# Reviewing minibinder edits against the nicotinate dehydrogenase FAD subunit

The target is an archaeal nicotinate dehydrogenase FAD subunit.

Target sequence: MVSLYDIQVFTPRTLEEALELLDKMGGRTKIIAGGTDLIIQMRHGLAPRRDLINIYGLRELRYIREEHGMVRIGALTTFSEIAASEPIQKHVPFLAEAANTIGSIQIMNKATIGGNLVNASPAADSLPPLYVLDASVKIVGRKGERTVSIERFYKGYKKMDIAPDEILAEISFKIPDTDGRGLFFKHGLRLGDAISVVNGAVWMRRREGVIEDVKISLGAVAPTVVRARRSEEILKGAKPDDENLRQAARAVIHDISPIDDVRGSAGYRAEMAVNYVYMALKRLVMGR

Starting binder sequence: MKERTWEELDEIQDIFGEAFYKLLKALGVTDEQLFKNGGKISEDELQALQEEAGIASPEIQDELQDRFLELYNEGKSADEIAESLLELVKERR

This is the structural model for those sequences.
């Protein structure tokens, strides 16, 4: 048990102050986003020897904005706020659905999109929608800021393009064309809250009787969320008939995990992934 | 690979959840551990319980999932499935 007198909690009032603290502390601190203050202050649920930087009060990181054809979401925005957001519900309802699936309402009220992304669970329900949206994350540090595509942000299992003295500040994506439609799906272990065994998202735009563009992402089937590129290639330019949808769905087994060569096509996760992708594609085709 | 409807996919979730719950109970996990936060468990908490029960490795999880699906396709009940999953775990120990 670490004494409370050995752990300090810093509560910067601005992003600049938070970055200054991170720079000075040389990676000796952990960032928290509130909600755990009682547990941390009482020494009862915390084991790290590191001081804490509580950024929960940084209101400048809590927003959902629609501007210039983009949606921008501050990293401290909660999943309750995302699920209830009119711009999100209007333009990308499948992201709102994923936000509603994160957990109980108590979890949704506390969990932030930034915290969820840096936790880097391969099964995070927020990620498949963000992958099909080609989302980017903004990383800020004392030396400046940079924007990284979400697909490049995750470098492997729990490995991210972010340094200890940097903060994930914003998630952004282009608003999809109004003639495209997306769908989020989750297949979970129903033990208490649903915990994802496979989740994913599909987005599709049809024009002139063919699938002009399609994006398919799957979580919980690899060390990171993946795009099902072979399935996408089969469908792009193809007629949306049942044979093509089935072929594309079956092809996801080739995109699930580059390092899981022993799983083949017959496992539980593979069967669920194929079925959910097929049913999602079929629903999107039929619902136009 | 068997094609399934949305209703079948939903049923699989229910039966797998029930069978896995019974497996965890047979391995010594208590209802207090599983439901202490008003009937919910986080991904991290479930992972910790699976580690204590000796079933957290990706290899055993794959075996459990494949065995579940095989028995579900044979029409087995959640009780029958849980018994088979338990035998699988015991065989690896």
């Amino acid at each position: 048990m670490v004494s409370l007198y050995d752990i300090q909690v810093f509560t910067p009032r601005t992003l600049e102050e938070a970055l200054e603290l991170l720079d000075k502390m040389g990676g000796r601190t952990k960032i928290i986003a509130g909600g755990t203050d009682l547990i941390i202050q009482m020494r009862h649920g915390l084991a790290p020897r590191r001081d804490l930087i509580n950024i929960y009060g940084l209101r400048e990181l809590r927003y959902i904005r629609e501007e210039h054809g983009m949606v921008r979401i501050g990293a401290l925005t909660t999943f309750s706020e995302i699920a209830a957001s009119e711009p999100i519900q209007k333009h990308v309802p499948f992201l709102a659905e994923a936000a509603n699936t994160i957990g109980s309402i108590q979890i949704m009220n506390k969990a932030t999109i930034g915290g969820n992304l840096v936790n880097a669970s391969p099964a995070a329900d927020s990620l498949p929608p963000l992958y099909v949206l080609d989302a980017s994350v903004k990383i800020v540090g004392r030396k400046g800021e940079r924007t990284v595509s979400i697909e490049r942000f995750y470098k492997g299992y729990k490995k991210m393009d972010i340094a200890p003295d940097e903060i994930l500040a914003e998630i952004s994506f282009k608003i999809p064309d109004t003639d495209g439609r997306g769908l989020f799906f989750k297949h979970g272990l129903r033990l208490g809250d649903a915990i994802s065994v496979v989740n994913g998202a599909v987005w599709m735009r049809r024009r002139e009787g063919v699938i002009e563009d399609v994006k398919i992402s799957l979580g919980a089937v690899a060390p990171t969320v993946v795009r099902a590129r072979r399935s996408e290639e089969i469908l792009k330019g193809a007629k949306p008939d049942d044979e093509n949808l089935r072929q594309a769905a079956r092809a996801v087994i080739h995109d699930i995990s580059p390092i899981d060569d022993v799983r083949g096509s017959a496992g539980y996760r593979a069967e669920m992934a194929v079925n959910y992708v097929y049913m999602a594609l079929k629903r999107l085709v039929m619902g136009r | 690979m068997k094609e399934r409807t949305w209703e079948e996919l939903d049923e699989i979730q229910d039966i797998f959840g029930e069978a896995f719950y019974k497996l965890l109970k047979a391995l010594g996990v208590t209802d207090e551990q599983l439901f202490k936060n008003g009937g919910k468990i986080s991904e991290d908490e479930l992972q910790a319980l699976q580690e204590e029960a000796g079933i957290a490795s990706p290899e055993i999880q794959d075996e459990l999932q494949d065995r579940f699906l095989e028995l579900y396709n044979e029409g087995k009940s959640a009780d029958e499935i849980a018994e088979s999953l338990l035998e699988l775990v015991k065989e690896r120990r």

All structures and binding effects described here are predicted by computation, not measured in a laboratory.

## Helix 1 and the target's Arg190–Leu191 loop

The first design makes the binder edits D10E and K36N, and predicted affinity increases. On helix 1, Glu10 keeps the salt bridge that Asp10 makes with the target's Arg190, while loop position 36 has no stable contact before or after. Glutamate's longer reach may help, but the contacts show no clear cause. Both edits enter the baseline, the best design so far.

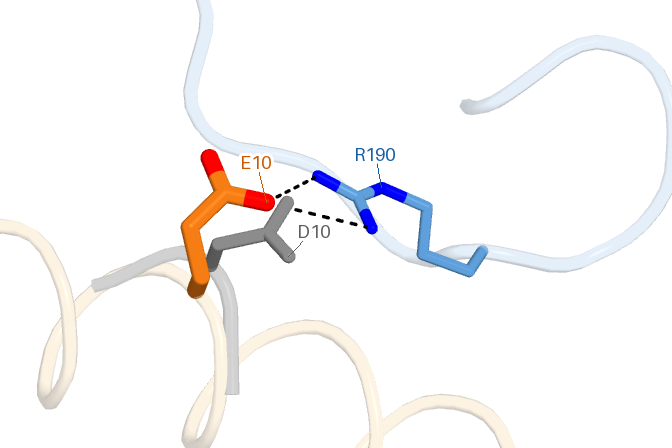
D10E beside target Arg190, with the old side chain in gray, the new one in orange and target residues in blue. These views use one predicted model apiece and draw its polar contacts as dashes; the text goes by what most predictions agree on, which may be fewer bonds.

With L24F, further along helix 1, predicted affinity decreases. Leu24 only grazes the target's Leu191, whereas the phenylalanine ring rests against it, and the binder's Phe16 gains contact with target Val197. This added hydrophobic packing does not explain the decline, and the baseline keeps leucine.

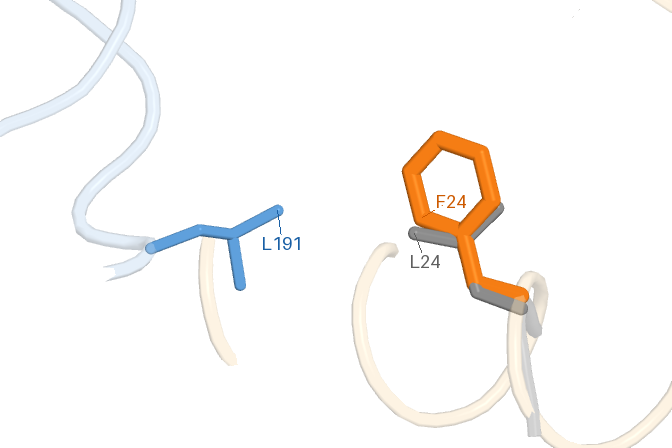
L24F beside target Leu191.

## Helices 1 and 4 around target Arg263 and His187

Pairing D62E with L69I on helix 4 is predicted to be severely damaging. Asp62 forms a salt bridge with the target's Arg269 in the baseline; Glu62 instead just leans on Arg263. Ile69 keeps leucine's contact with target Tyr268 but loses Glu271. Either loss could matter, and preserving charge or hydrophobicity evidently does not guarantee the same fit.

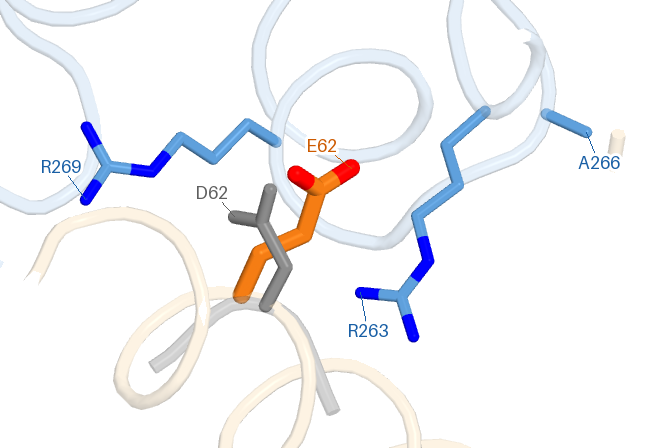
D62E with target Arg263, Ala266 and Arg269.

The design with Q13P, K40H and E45R is inferior by the score. Gln13, on helix 1, lies against target His187 and Arg190 and hydrogen-bonds to Tyr276 and the Gly188 backbone. Proline retains His187 and makes a backbone hydrogen bond with Arg190, but loses glutamine's bonds and may strain the helix. His40 gives up lysine's loop contact with target Asp193, and Arg45, on helix 3, leaves target Ile40. The cost cannot be assigned to one edit.

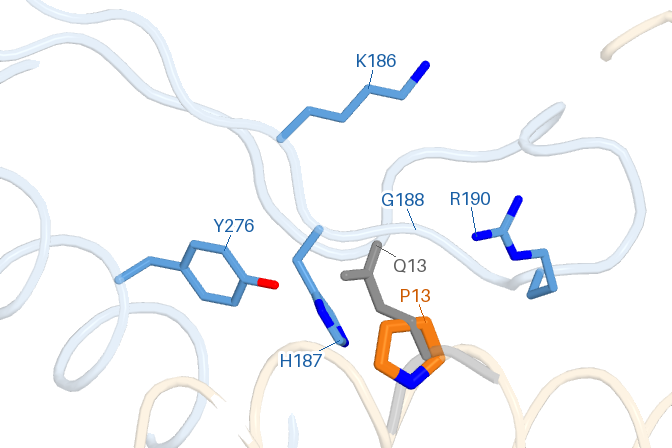
Q13P with target His187, Gly188, Arg190 and Tyr276.

Predicted affinity decreases sharply with Q13A and D66E. Of glutamine's partners, Ala13 keeps only the target's Arg190, suggesting that it is too short to fill the site. On helix 4, Glu66 loses aspartate's hydrogen bond to the target's Tyr268 backbone, and neighboring Gln65 loses its bond to target Arg269.

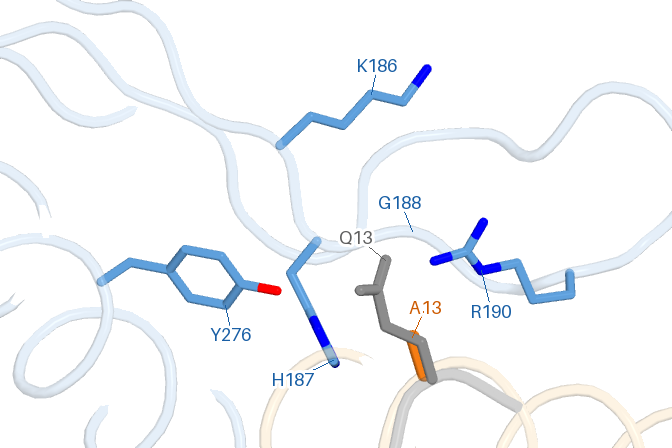
Q13A with target His187, Gly188, Arg190 and Tyr276.

Together, F16M, D62S and S77D are predicted to be advantageous. Met16, on helix 1, keeps phenylalanine's packing with target Leu189 but not Tyr268. Ser62 trades the Arg269 salt bridge for contact with target Asp260 and Ser265, and loop position 77 stays clear of the target. The binder's Glu43 gains a salt bridge to Arg263, while its Pro58 and Gln61 meet Asp261 and Val262. A small neutral residue at 62 may let this partly acidic target loop settle closer. All three edits join the baseline.

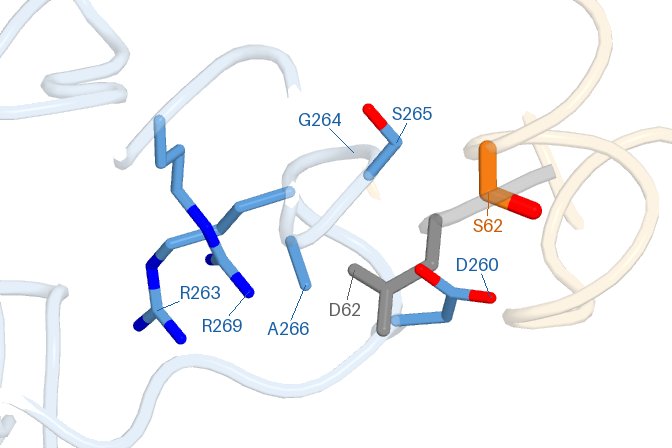
D62S with target Asp260, Arg263, Ser265 and Arg269.

## The target's Leu189–Ile195 loop

Y21H leaves predicted affinity essentially unchanged. Histidine on helix 1 lies against the target's Leu191 just as tyrosine does, so a smaller, more polar ring seems sufficient. The baseline retains Tyr21.

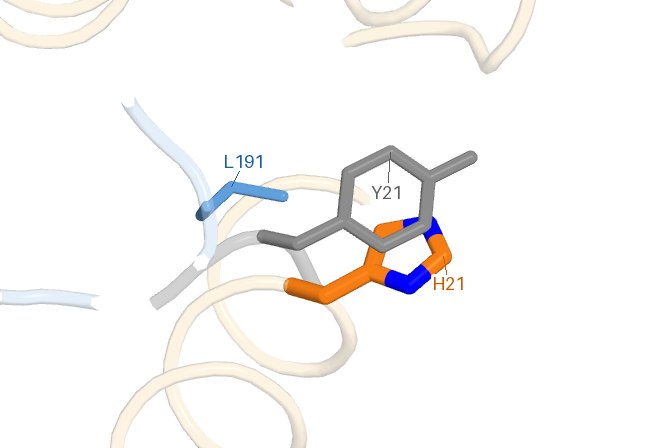
Y21H beside target Leu191.

The combination of M16A, I41F and P58K is markedly inferior by the score. Ala16 scarcely reaches the target's Leu189, which methionine covers. In the binder's loop, Phe41 presses on target Gly192, which isoleucine only brushes, and on helix 4 Lys58 shifts from proline's Asp261 and Val262 to Asp260 and Asp261. Uncovering Leu189 is a plausible cost, though it is not isolated.

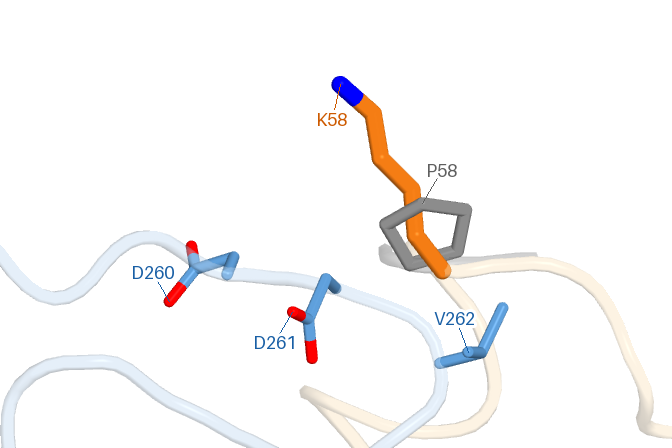
P58K with target Asp260, Asp261 and Val262.

L24F returns on the current baseline, and predicted affinity increases. The ring again turns a glancing contact with target Leu191 into real packing. This time the binder's Met16 reaches Tyr268 and its Gly39 makes a backbone hydrogen bond with Asp193, although some contacts with target Asp261 and Val262 go. The same edit has now moved the prediction both ways, so its value seems to depend on the surrounding sequence. Phe24 is carried forward.

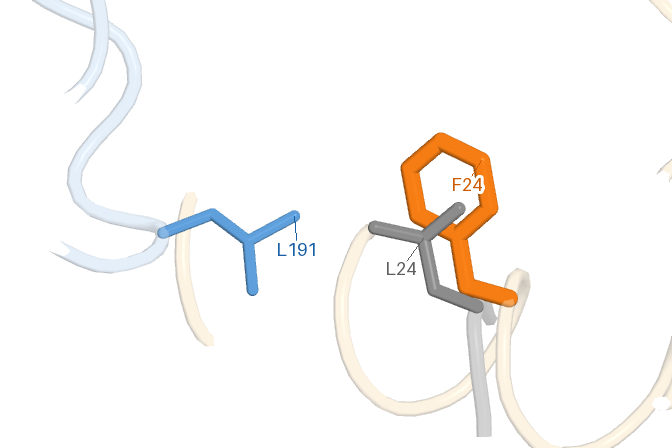
L24F next to target Leu191.

A design carrying F35H, K40I and Q47Y is superior by the score. His35, on helix 2, gives up phenylalanine's contacts with target Leu191 and Gly192. The binder's Ile40 leaves lysine's partner, Ile107, to pack against Leu191 and form a backbone hydrogen bond with Ile195. Position 47, on helix 3, only skims target Val262 either way. Isoleucine may be taking over the hydrophobic cover of Leu191, but the credit belongs to the set, which enters the baseline.

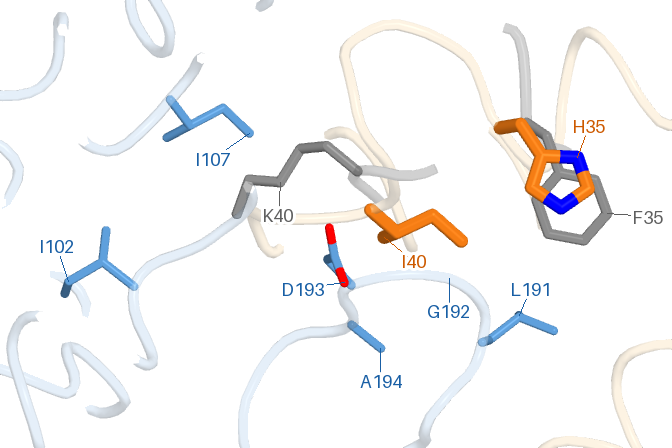
K40I and F35H with target Ile107, Leu191, Gly192 and Asp193.

## The target's Tyr268 helix and the loop before it

Predicted affinity decreases with L9I and D66E. On helix 1, Ile9 keeps target Tyr276 but exchanges leucine's Asn275 contact for Met272 and Met279, while the binder's Ile12 loses His187. Branching near the backbone may shift how this helix sits. Glu66 touches target Ser265 without aspartate's hydrogen bond.

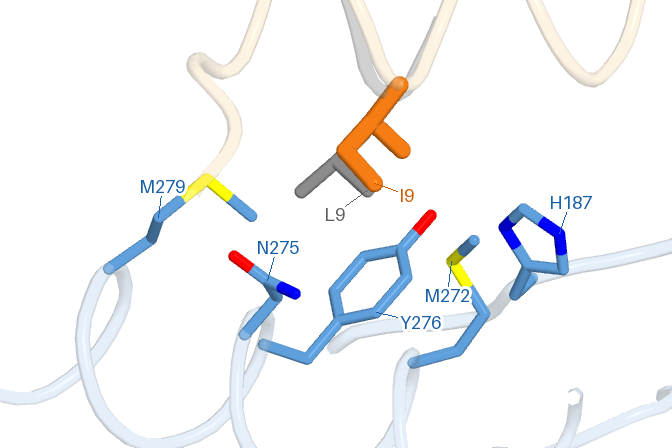
L9I with target His187, Met272, Asn275, Tyr276 and Met279.

L49K, Q65M and D66S are predicted to be highly damaging as a group. Position 49, on helix 3, has no lasting target contact in either form. Met65 preserves packing on target Gly264 and Tyr268, but cannot replace glutamine's hydrogen bonds to the Arg263 and Ser265 backbone. Ser66 hardly reaches Ser265, and the binder's Phe68 loses Tyr268. Losing the amide at 65 is a likely contributor, though a lysine at 49 could also disturb the binder's fold.

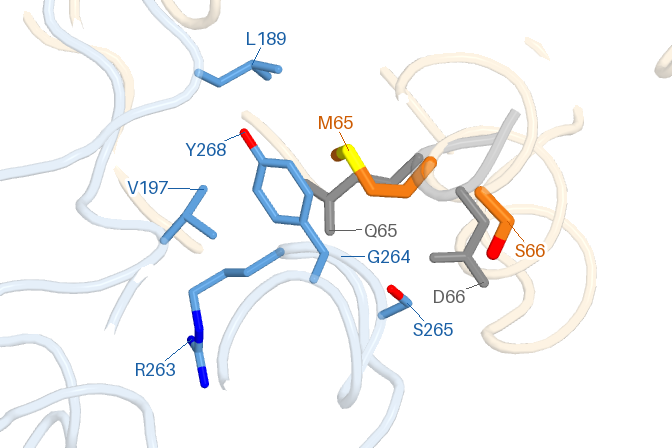
Q65M and D66S with target Arg263, Gly264, Ser265 and Tyr268.

## The binder's N-terminus and the target's Arg246 helix

The design with E3L, S42W and Q61A is inferior by the score. In the N-terminal loop, Leu3 replaces glutamate's salt bridges to target Arg246 and Arg250 with packing on both and on Tyr278. Loop residue Trp42, like serine, only brushes target Asp37 and Ile195. Ala61, on helix 4, gains closer contact with target Val262, but neighboring Ser62 loses a hydrogen bond to Asp260. No single cause stands out.

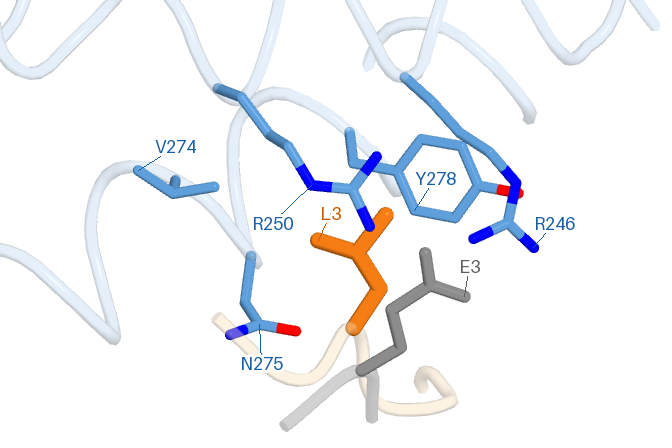
E3L with target Arg246, Arg250 and Tyr278.

E3V with E43Q is predicted to be tolerated. Val3 also forfeits the salt bridges, settling on target Tyr278 and Met279. On helix 3, Gln43 replaces the Arg263 salt bridge with hydrogen bonds to target Arg263 and Tyr157. Neither negative charge appears essential when other contacts take its place. The baseline stands.

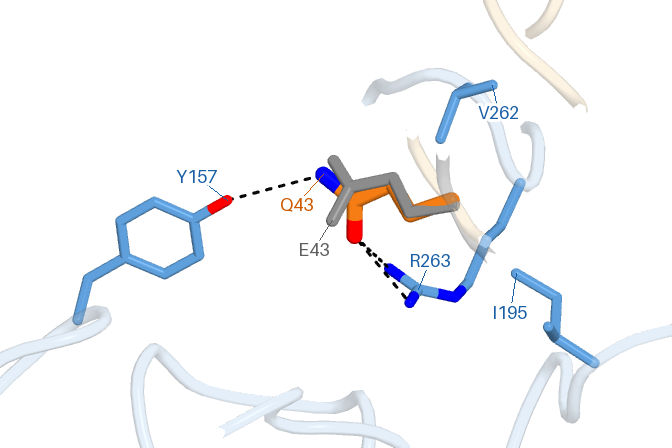
E43Q with target Tyr157, Val262 and Arg263.

## Around the target's His187 strand and Arg190

Q13F, I40P and S62E bring a steep decrease in predicted affinity. No reliable bound arrangement emerges, so the new contacts are unknown. Phenylalanine may crowd Gln13's site by target His187. Proline lacks the backbone NH that binder position 40 may need for bonding to target Ile195. Glutamate replaces Ser62's hydrogen bond to target Asp260 with possible repulsion.

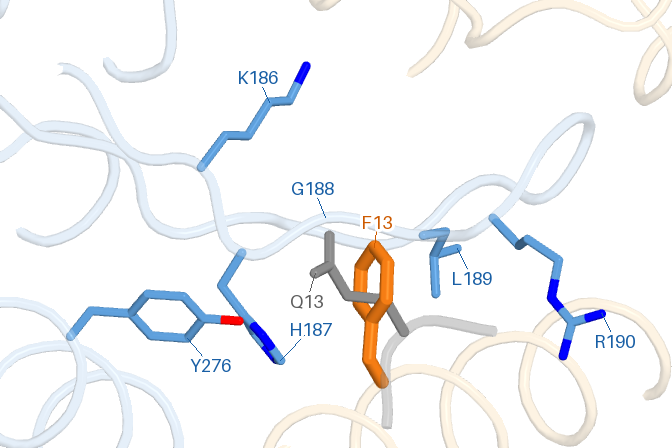
Q13F with target His187, Gly188, Arg190 and Tyr276.

Predicted affinity holds about level with E3Y, E10R and D66V. Tyr3 swaps salt bridges for packing on target Arg246, Val274, Asn275 and Tyr278. Arg10 loses glutamate's pairing with target Arg190, and Val66 loses the hydrogen bond to Ser265. These polar contacts may be dispensable, or tyrosine's packing may offset their loss. The edits are not kept.

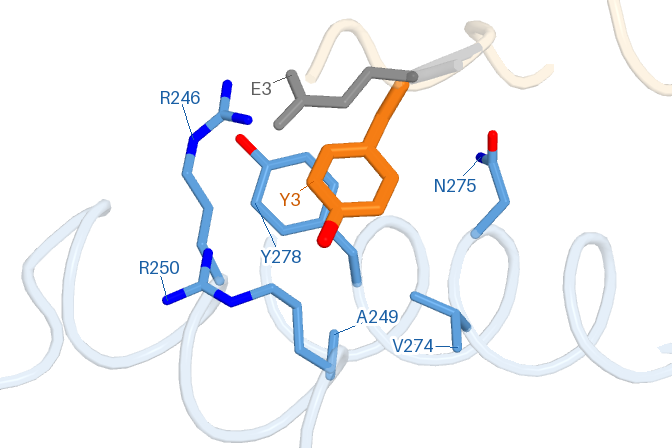
E3Y with target Arg246, Val274, Asn275 and Tyr278.

Q13M and E45Q are likewise predicted to be tolerated. Met13 packs along target His187, Gly188 and Arg190 without glutamine's hydrogen bonds, and Gln45 loosens glutamate's contact with target Ile40. Set beside the designs with proline, alanine and phenylalanine, this suggests that length and flexibility matter more at 13 than hydrogen bonding. The baseline is unchanged.

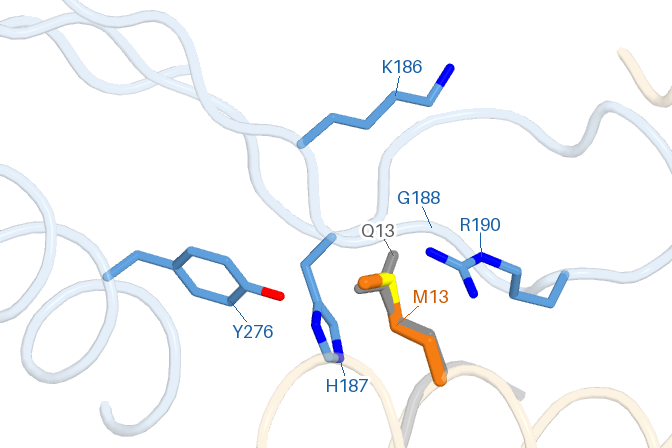
Q13M with target His187, Gly188, Arg190 and Tyr276.

## What the target favors

The best design carries D10E, F16M, L24F, F35H, K36N, K40I, Q47Y, D62S and S77D. It is far superior to the start by the score, and its interface is predicted with confidence.

Final binder sequence: MKERTWEELEEIQDIMGEAFYKLFKALGVTDEQLHNNGGIISEDELYALQEEAGIASPEIQSELQDRFLELYNEGKDADEIAESLLELVKERR

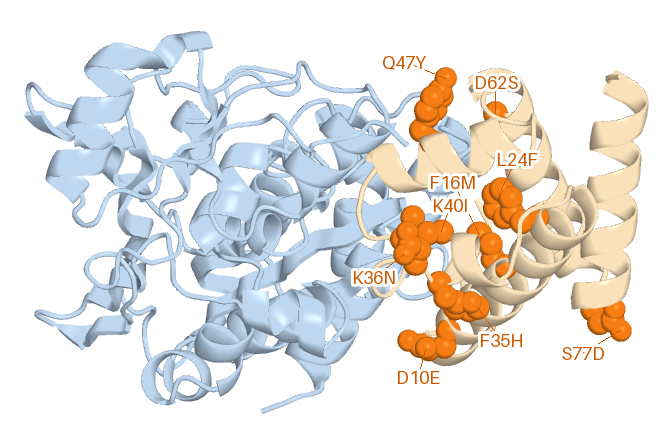
The final complex, with the target in pale blue, the binder in pale orange and side chains that differ from the start as orange spheres.

The predictions favor hydrophobic cover for the target's Leu189 and Leu191, supplied by the binder's Met16, Tyr21, Phe24, Ile40 and Leu46. Histidine can serve at 21, and the benefit of Phe24 depends on context. Beside target His187, binder position 13 suits a long, unbranched glutamine or methionine. The binder's Trp6 and Leu9 pack on target Tyr276, and its Phe68 and Leu69 on Tyr268, though Trp6 and Phe68 are never varied.

Along the target's Asp260–Ser265 loop, the predictions favor a small polar residue at binder position 62, glutamine at 65 to bond with the backbone, and glutamate or glutamine at 43 facing Arg263. The salt bridges from binder positions 3 and 10 appear replaceable.

They argue against proline, alanine or phenylalanine at 13, alanine at 16, proline at 40, methionine at 65, isoleucine at 9 or 69, and glutamate at 62 or 66. Each of these appears only alongside other edits, so they are cautions rather than isolated effects.